# Side-chain swaps in a nanobody modelled against a DUF4871 protein

One proline of the target, a DUF4871 domain-containing protein from Bacillales, lay against three aromatic side chains of the starting nanobody. All structures and binding outcomes described here came from computation, and none was measured.

Target sequence: MKKIILCLFLIGMLVGCSEKTETVKKEDWEVSPTFNIPVTFGDGTKGEYVLVGEEGRIGFLVGSGKEGEAEAQPIIAGKGNKYMWHFWGEKEEFEGNLKVVGINEKGEEYKVLIKDMGMSNNDKVWEYPNVGISPNNGADTHVPSGMEFPTEGLWKLNVYIGDKLFGEIIVNVEES

Starting nanobody sequence: EVQLVESGGGLVQAGGSLRLSCVASGIIRDLDYLAWYRQPPGNERDWVATIWGSDTFYADSVKGRFTVSRDNAKNTLYLQMNSLEPEDTATYYCWDYWRNIWGQGTLVTVSS

In silico complex, binder last:
Amino acid sequence: MKKIILCLFLIGMLVGCSEKTETVKKEDWEVSPTFNIPVTFGDGTKGEYVLVGEEGRIGFLVGSGKEGEAEAQPIIAGKGNKYMWHFWGEKEEFEGNLKVVGINEKGEEYKVLIKDMGMSNNDKVWEYPNVGISPNNGADTHVPSGMEFPTEGLWKLNVYIGDKLFGEIIVNVEES
Amino acid sequence: EVQLVESGGGLVQAGGSLRLSCVASGIIRDLDYLAWYRQPPGNERDWVATIWGSDTFYADSVKGRFTVSRDNAKNTLYLQMNSLEPEDTATYYCWDYWRNIWGQGTLVTVSS
Repeated sequence: MKKIILCLFLIGMLVGCSEKTETVKKEDWEVSPTFNIPVTFGDGTKGEYVLVGEEGRIGFLVGSGKEGEAEAQPIIAGKGNKYMWHFWGEKEEFEGNLKVVGINEKGEEYKVLIKDMGMSNNDKVWEYPNVGISPNNGADTHVPSGMEFPTEGLWKLNVYIGDKLFGEIIVNVEES
Repeated sequence: EVQLVESGGGLVQAGGSLRLSCVASGIIRDLDYLAWYRQPPGNERDWVATIWGSDTFYADSVKGRFTVSRDNAKNTLYLQMNSLEPEDTATYYCWDYWRNIWGQGTLVTVSS
């Protein structure tokens, strides 16, 4: 709309209008750290998962801790993979849907969650219908998920539970 | 349109075994993410086990005693419960995560 564009161009007056774009130009992104959590596998053996995120709050599995996967594995553009979310918090924070918004370095928003991972229909979706309460691996709840990132580079994941921002994770996605 | 029906509950002595079934009815193409929960009398519903594709996950209280499995040809989720304890007494529910559908439950009573 011409009026909207003109409003943005009234910048002297628009110091507030155009300054608050959702682009990535406002801050430098740093890749989120990895951290380990102790796990007991289904066969009773013990190990550690490697998660990326914020220790004590949010993370998803990037290394299974088994032979050959004791380190974080690369996230590859254009390839879907299984990533298990782990959340720490109060039970009330886990009510509702899990929404993950992927934001590339250009500030463009993408669906990154894969619907029905393991099925022939791998459509991307904004959200899964429930987080639920399933304490696991020392986390207050967990959610298995499939994710796929369309391009390489830095990606910010804004993670919402019940429409409230729970946390954000920045990852580097490698080219395929 | 999808409905989940649990069966196989009953009275069993401590140390015994029981196999629960959850049969999905309706048009089923993608039962990929399924779970067992249980509700002990007077308590909240607790997570027991999950099957997601070929992966399985278990609550600490049941690891080594319970096994979740799926027979896709029969659209059926199973829970094999061994070495049952009185604390396993509960109504057991199956849950389809993606569709957010619960079954009606099947009662398991473990006597000492």

Numbering ran sequentially along each chain, without an antibody scheme. The proline was target P144, on a strand, and the binder's Y33, W52 and F57 met it. Nearby, the binder's CDR3 lay along the target loop around Y128, P129 and N130. Each step was compared with the parent sequence, the best design up to that point.

## Step 1: Y33W and W52F

Binder Y33, in CDR1, touched target P144, while binder W52, in CDR2, contacted target K82, M117, P144 and S145. With both swapped, the nanobody was predicted to bind more tightly and became the parent sequence. W33 reached target Y128 and V143 as well as P144, F52 kept P144 and S145, and framework Y37 gained a hydrogen bond to the backbone of target I133. Moving bulk from position 52 to 33 may have improved the fit, although neither swap was isolated.

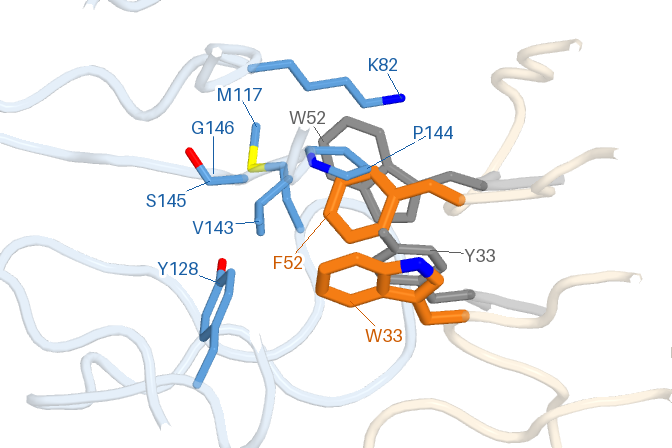
Y33W and W52F near target Y128, V143, P144 and S145, with old side chains in gray, new ones in orange and target residues in blue. Throughout, dashed lines are the polar contacts of just the one model drawn; a bond that most other predictions lack is treated as absent in the text.

## Step 2: D55Y

Binder D55, in CDR2, formed a salt bridge with target K82. Tyrosine made the modelled interaction much weaker. The pose shifted: Y55 lay against target Y49, L61, G63 and S64, binder D30 and D32 paired with K82, and binder W33 lost target Y128 and V143. The original salt bridge had probably helped hold the nanobody in register.

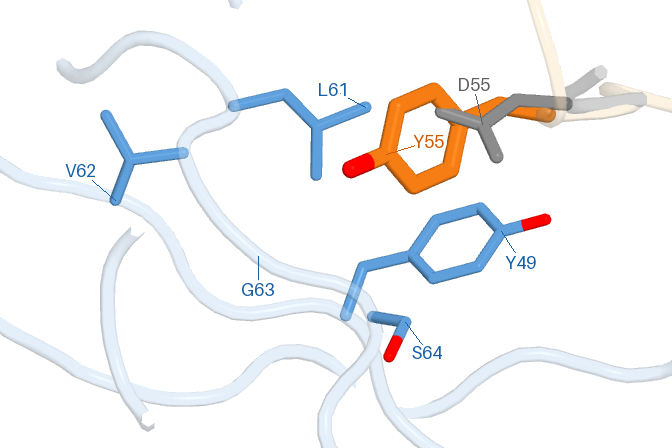
D55Y near target Y49, L61, G63 and S64, with the old binder laid onto the new pose.

## Step 3: F57I and Y97D

Binder F57, in CDR2, rested on target M84 and P144. Binder Y97, in CDR3, covered target Y128, P129 and N130 and hydrogen-bonded to the N130 backbone. The double swap was predicted to bind far more weakly. No reliable pose emerged, so the loss of either ring, or the added charge, could have been responsible.

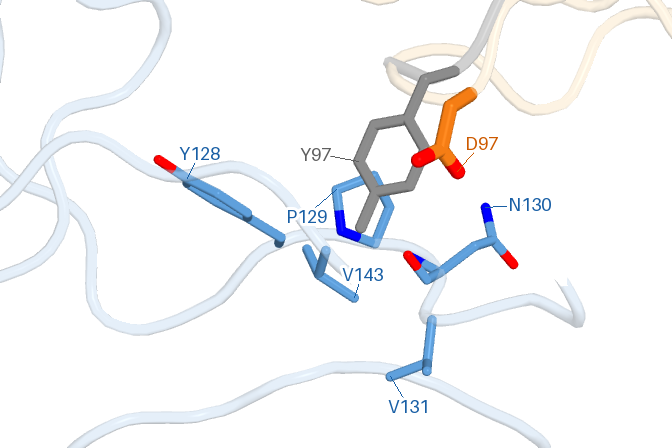
Y97D near target Y128, P129 and N130, with the variant laid onto the earlier design's pose.

## Step 4: F52H

The ring of binder F52 sat against target P144 and S145. With histidine, the modelled interaction weakened sharply, and the nanobody could not be placed with confidence. A smaller, more polar ring may have been a poor partner for the nonpolar face of the proline.

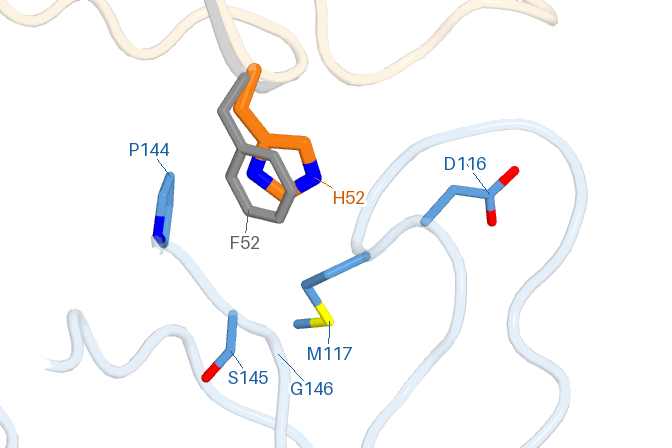
F52H near target P144 and S145, with the variant laid onto the earlier design's pose.

## Step 5: W33Y and D55E

Binder W33 spanned target Y128, V143 and P144, and binder D55 paired with target K82. This variant was predicted to bind more weakly. E55 preserved the salt bridge, whereas Y33 only grazed V143 and P144. The smaller ring was the likelier cause, but a cost from the longer acid could not be excluded.

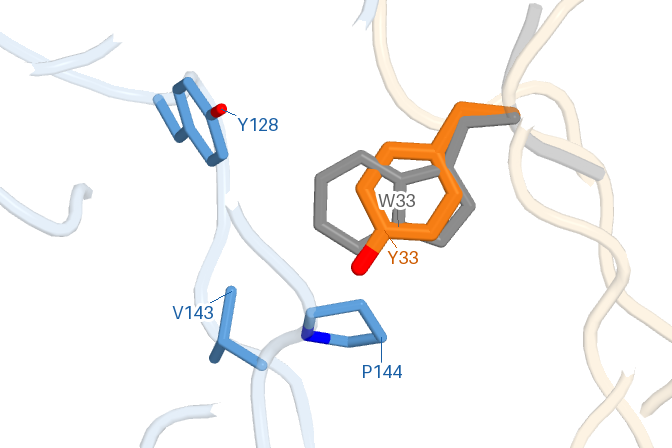
W33Y beside target Y128, V143 and P144.

## Step 6: W98F

Binder W98, in CDR3, contacted target K115, Y128 and P129 and hydrogen-bonded to the K115 backbone. The modelled interaction got weaker with phenylalanine, which touched only target M117 and Y128. The smaller ring had no NH to donate, so both reach and hydrogen bonding plausibly suffered.

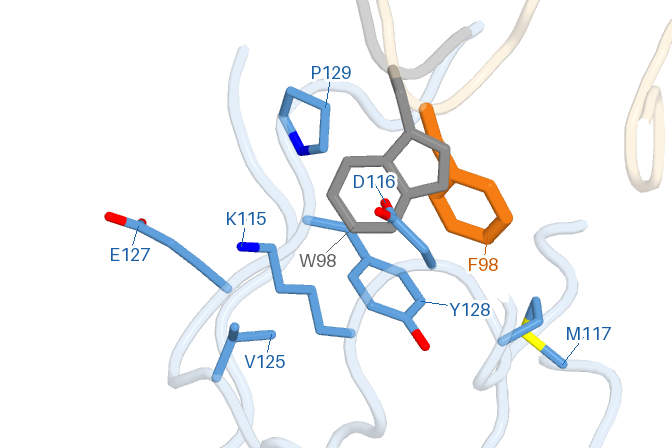
W98F among target K115, M117, Y128 and P129.

## Step 7: D55I

This swap put isoleucine in place of binder D55, the charged partner of target K82. The variant was predicted to bind much more weakly. I55 still touched the lysine but could not form a salt bridge, suggesting that the negative charge mattered more than contact alone.

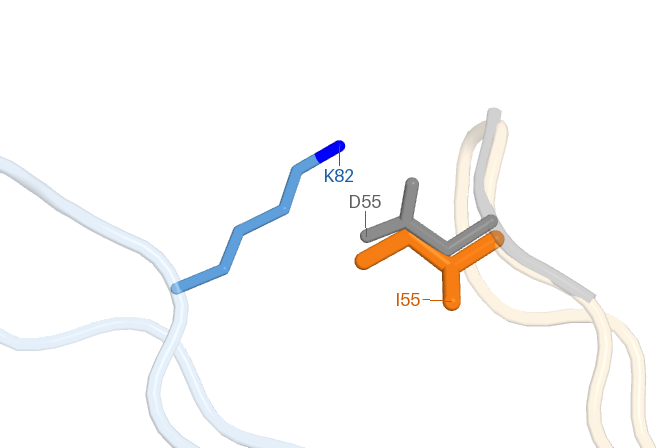
D55I beside target K82.

## Step 8: D32W

Binder D32, in CDR1, lay against target D116, putting two negative charges close together. Tryptophan strengthened the modelled interaction and was carried into the parent sequence. W32 contacted target K115, D116 and M119. It probably helped both by removing repulsion and by laying a broad ring against the methionine and its neighbors.

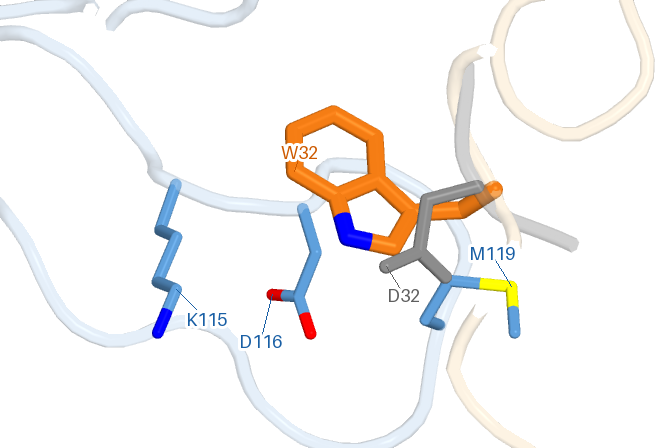
D32W against target K115, D116 and M119.

## Step 9: F52Q

Glutamine replaced binder F52, which touched target P144 and S145. The nanobody was predicted to bind more weakly. Q52 stayed against P144 and hydrogen-bonded to its backbone, but lost S145. The new bond apparently did not make up for a flat, nonpolar ring.

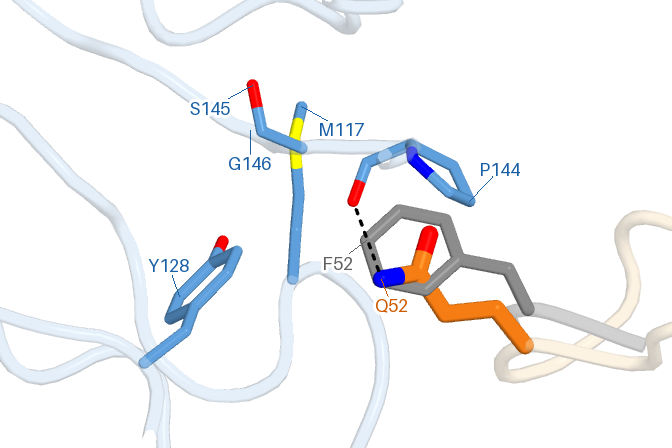
Near target P144 and S145, the F52Q swap.

## Step 10: W33L

Binder W33, which bridged target Y128, V143 and P144, was changed to leucine. The modelled interaction became far weaker. L33 merely brushed P144, although framework W47 picked up target P135. Hydrophobicity alone seemed insufficient at a position that had to reach both the loop and the strand.

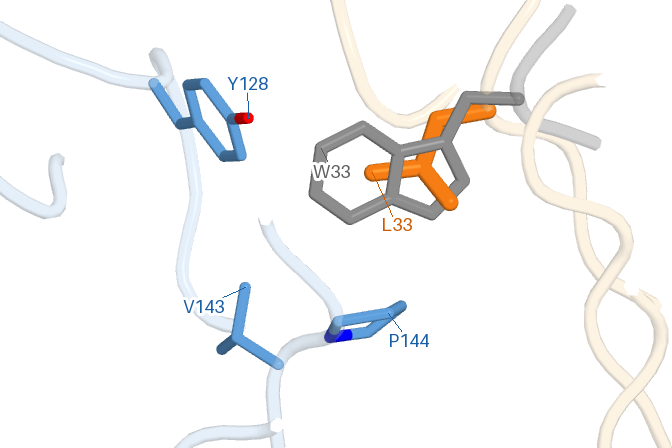
W33L near target Y128, V143 and P144.

## Step 11: F52L and Y58R

Binder F52 lay on target P144 and S145, while binder Y58, also in CDR2, scarcely reached target N136. Together the swaps were predicted to make the nanobody bind much more weakly. L52 touched target M117 and P144 but not S145, and R58 found no stable partner. Losing the phenyl ring may again have been costly, though the arginine could have contributed.

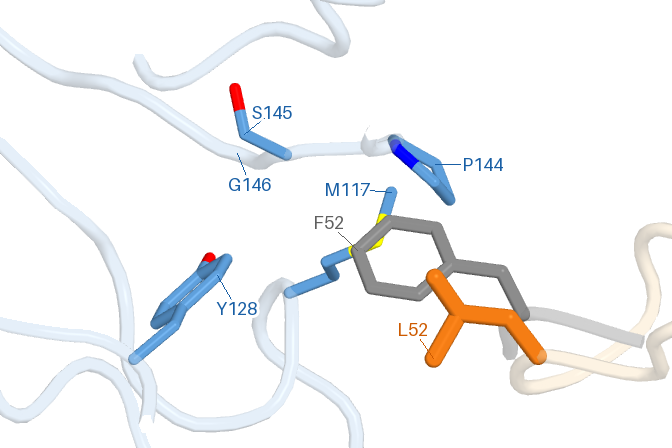
F52L near target M117, P144 and S145.

## Step 12: W98D

Aspartate replaced binder W98, which rested on target K115, Y128 and P129. The modelled interaction was much weaker. D98 retained only P129 and made no salt bridge with K115, while binder D30 came close to the like-charged target D116. Small gains by binder W47 and N100 apparently could not offset the missing indole.

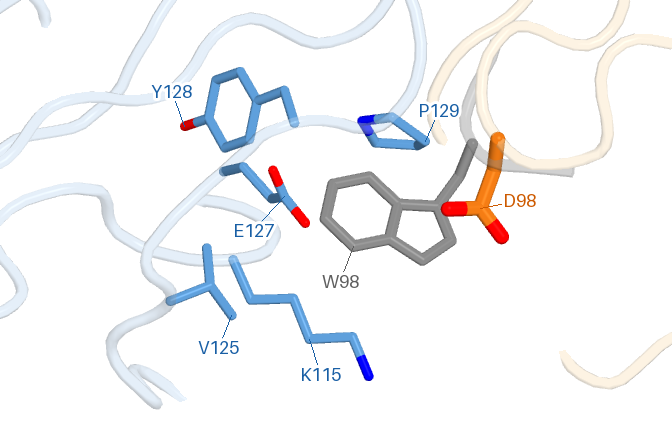
W98D near target K115, Y128 and P129.

## Step 13: W32L and Y97E

Binder W32 contacted target K115, D116 and M119. Binder Y97 covered target Y128 to N130, bonding to N130 through both its side chain and its backbone. The pair of swaps was predicted to bind far more weakly. L32 lost K115, E97 kept only the backbone bond, and binder D30 again approached target D116. Reduced packing and a poorly partnered charge were both plausible causes.

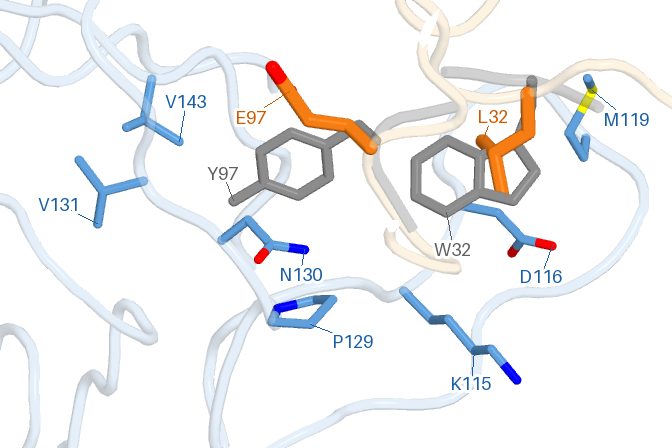
W32L and Y97E near target K115, D116, M119 and N130.

## Step 14: F52V and Y97L

Binder F52 met target P144 and S145, and binder Y97 lay along target Y128, P129 and N130. With both made aliphatic, the modelled interaction got much weaker. V52 touched only P144, and L97 only N130, to which its backbone remained bonded. Despite added contacts from binder Y37, W47 and W95, the lost ring at 52, the lost side-chain hydrogen bond at 97, or both, probably dominated.

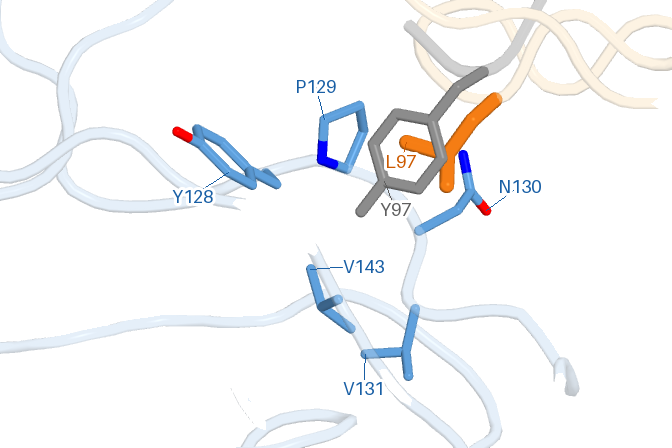
Y97L near target Y128, P129 and N130.

## Step 15: Y97Q

Binder Y97, packed against target Y128 and P129 and hydrogen-bonded to N130, was swapped for glutamine. This nanobody was predicted to bind more tightly and became the parent sequence. Q97 kept its backbone bond to N130 and also bonded to the backbone of both target N130 and V131. Binder W47, F52 and W95 gained target P135, Y128 and G132, respectively. A neutral amide, able to donate and accept hydrogen bonds, probably suited this exposed backbone better than the ring had.

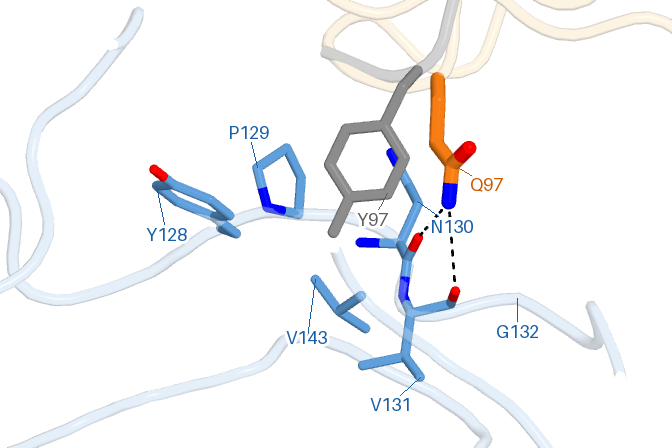
Y97Q beside target N130, V131 and G132.

## Step 16: Y58F

Binder Y58 made only glancing contact with target N136. Removing its hydroxyl left the modelled interaction essentially unchanged, and the parent sequence was retained. F58 brushed N136 in the same way, consistent with a position at the rim of the interface.

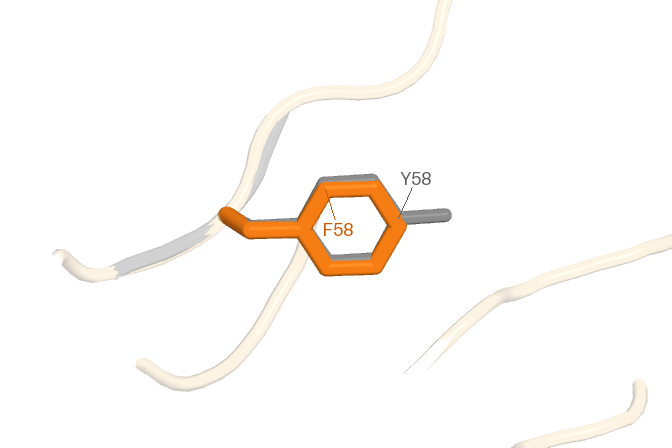
Y58F, with no target residue close enough to be drawn.

## The resulting design

The best design came from step 15 and carried D32W, Y33W, W52F and Y97Q. It was predicted to bind far more tightly than the starting nanobody, with a confidently modelled interface.

Final nanobody sequence: EVQLVESGGGLVQAGGSLRLSCVASGIIRDLWWLAWYRQPPGNERDWVATIFGSDTFYADSVKGRFTVSRDNAKNTLYLQMNSLEPEDTATYYCWDQWRNIWGQGTLVTVSS

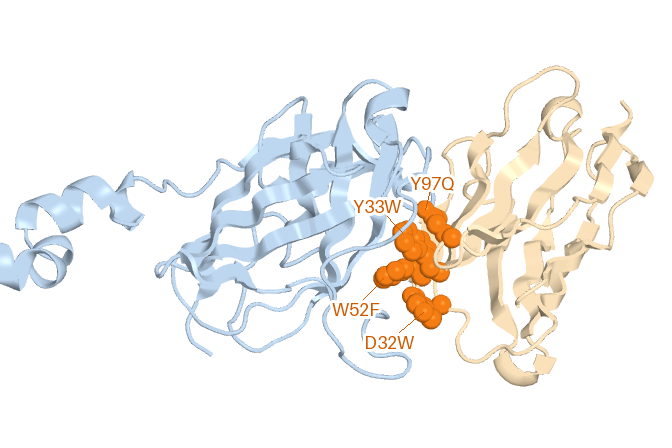
The whole final complex, with the target in pale blue, the binder in pale orange and side chains that differ from the start as orange spheres.

## What the predictions favored

The predictions favored broad aromatic side chains over the target's P144 strand and neighboring loops. These were binder W33 across target Y128, P129 and V143, F52 on Y128, P144 and S145, W98 on K115, Y128 and P129, and W32 on K115, D116 and M119. Binder F57 covered target M84 and P144, but was never swapped alone.

Two polar positions were also favored: an acid at binder 55 facing target K82, and glutamine at 97 along the backbone of target N130 and V131. Binder Y37, E44, W47, K63, W95 and N100 added contacts that went untested, while position 58 tolerated tyrosine or phenylalanine.

The predictions argued against smaller side chains at 33 and 98, polar or aliphatic replacements for F52, uncharged hydrophobic residues at 55, and an acid next to target D116. Acids and leucine at 97 also fared poorly, though only in combination with other swaps.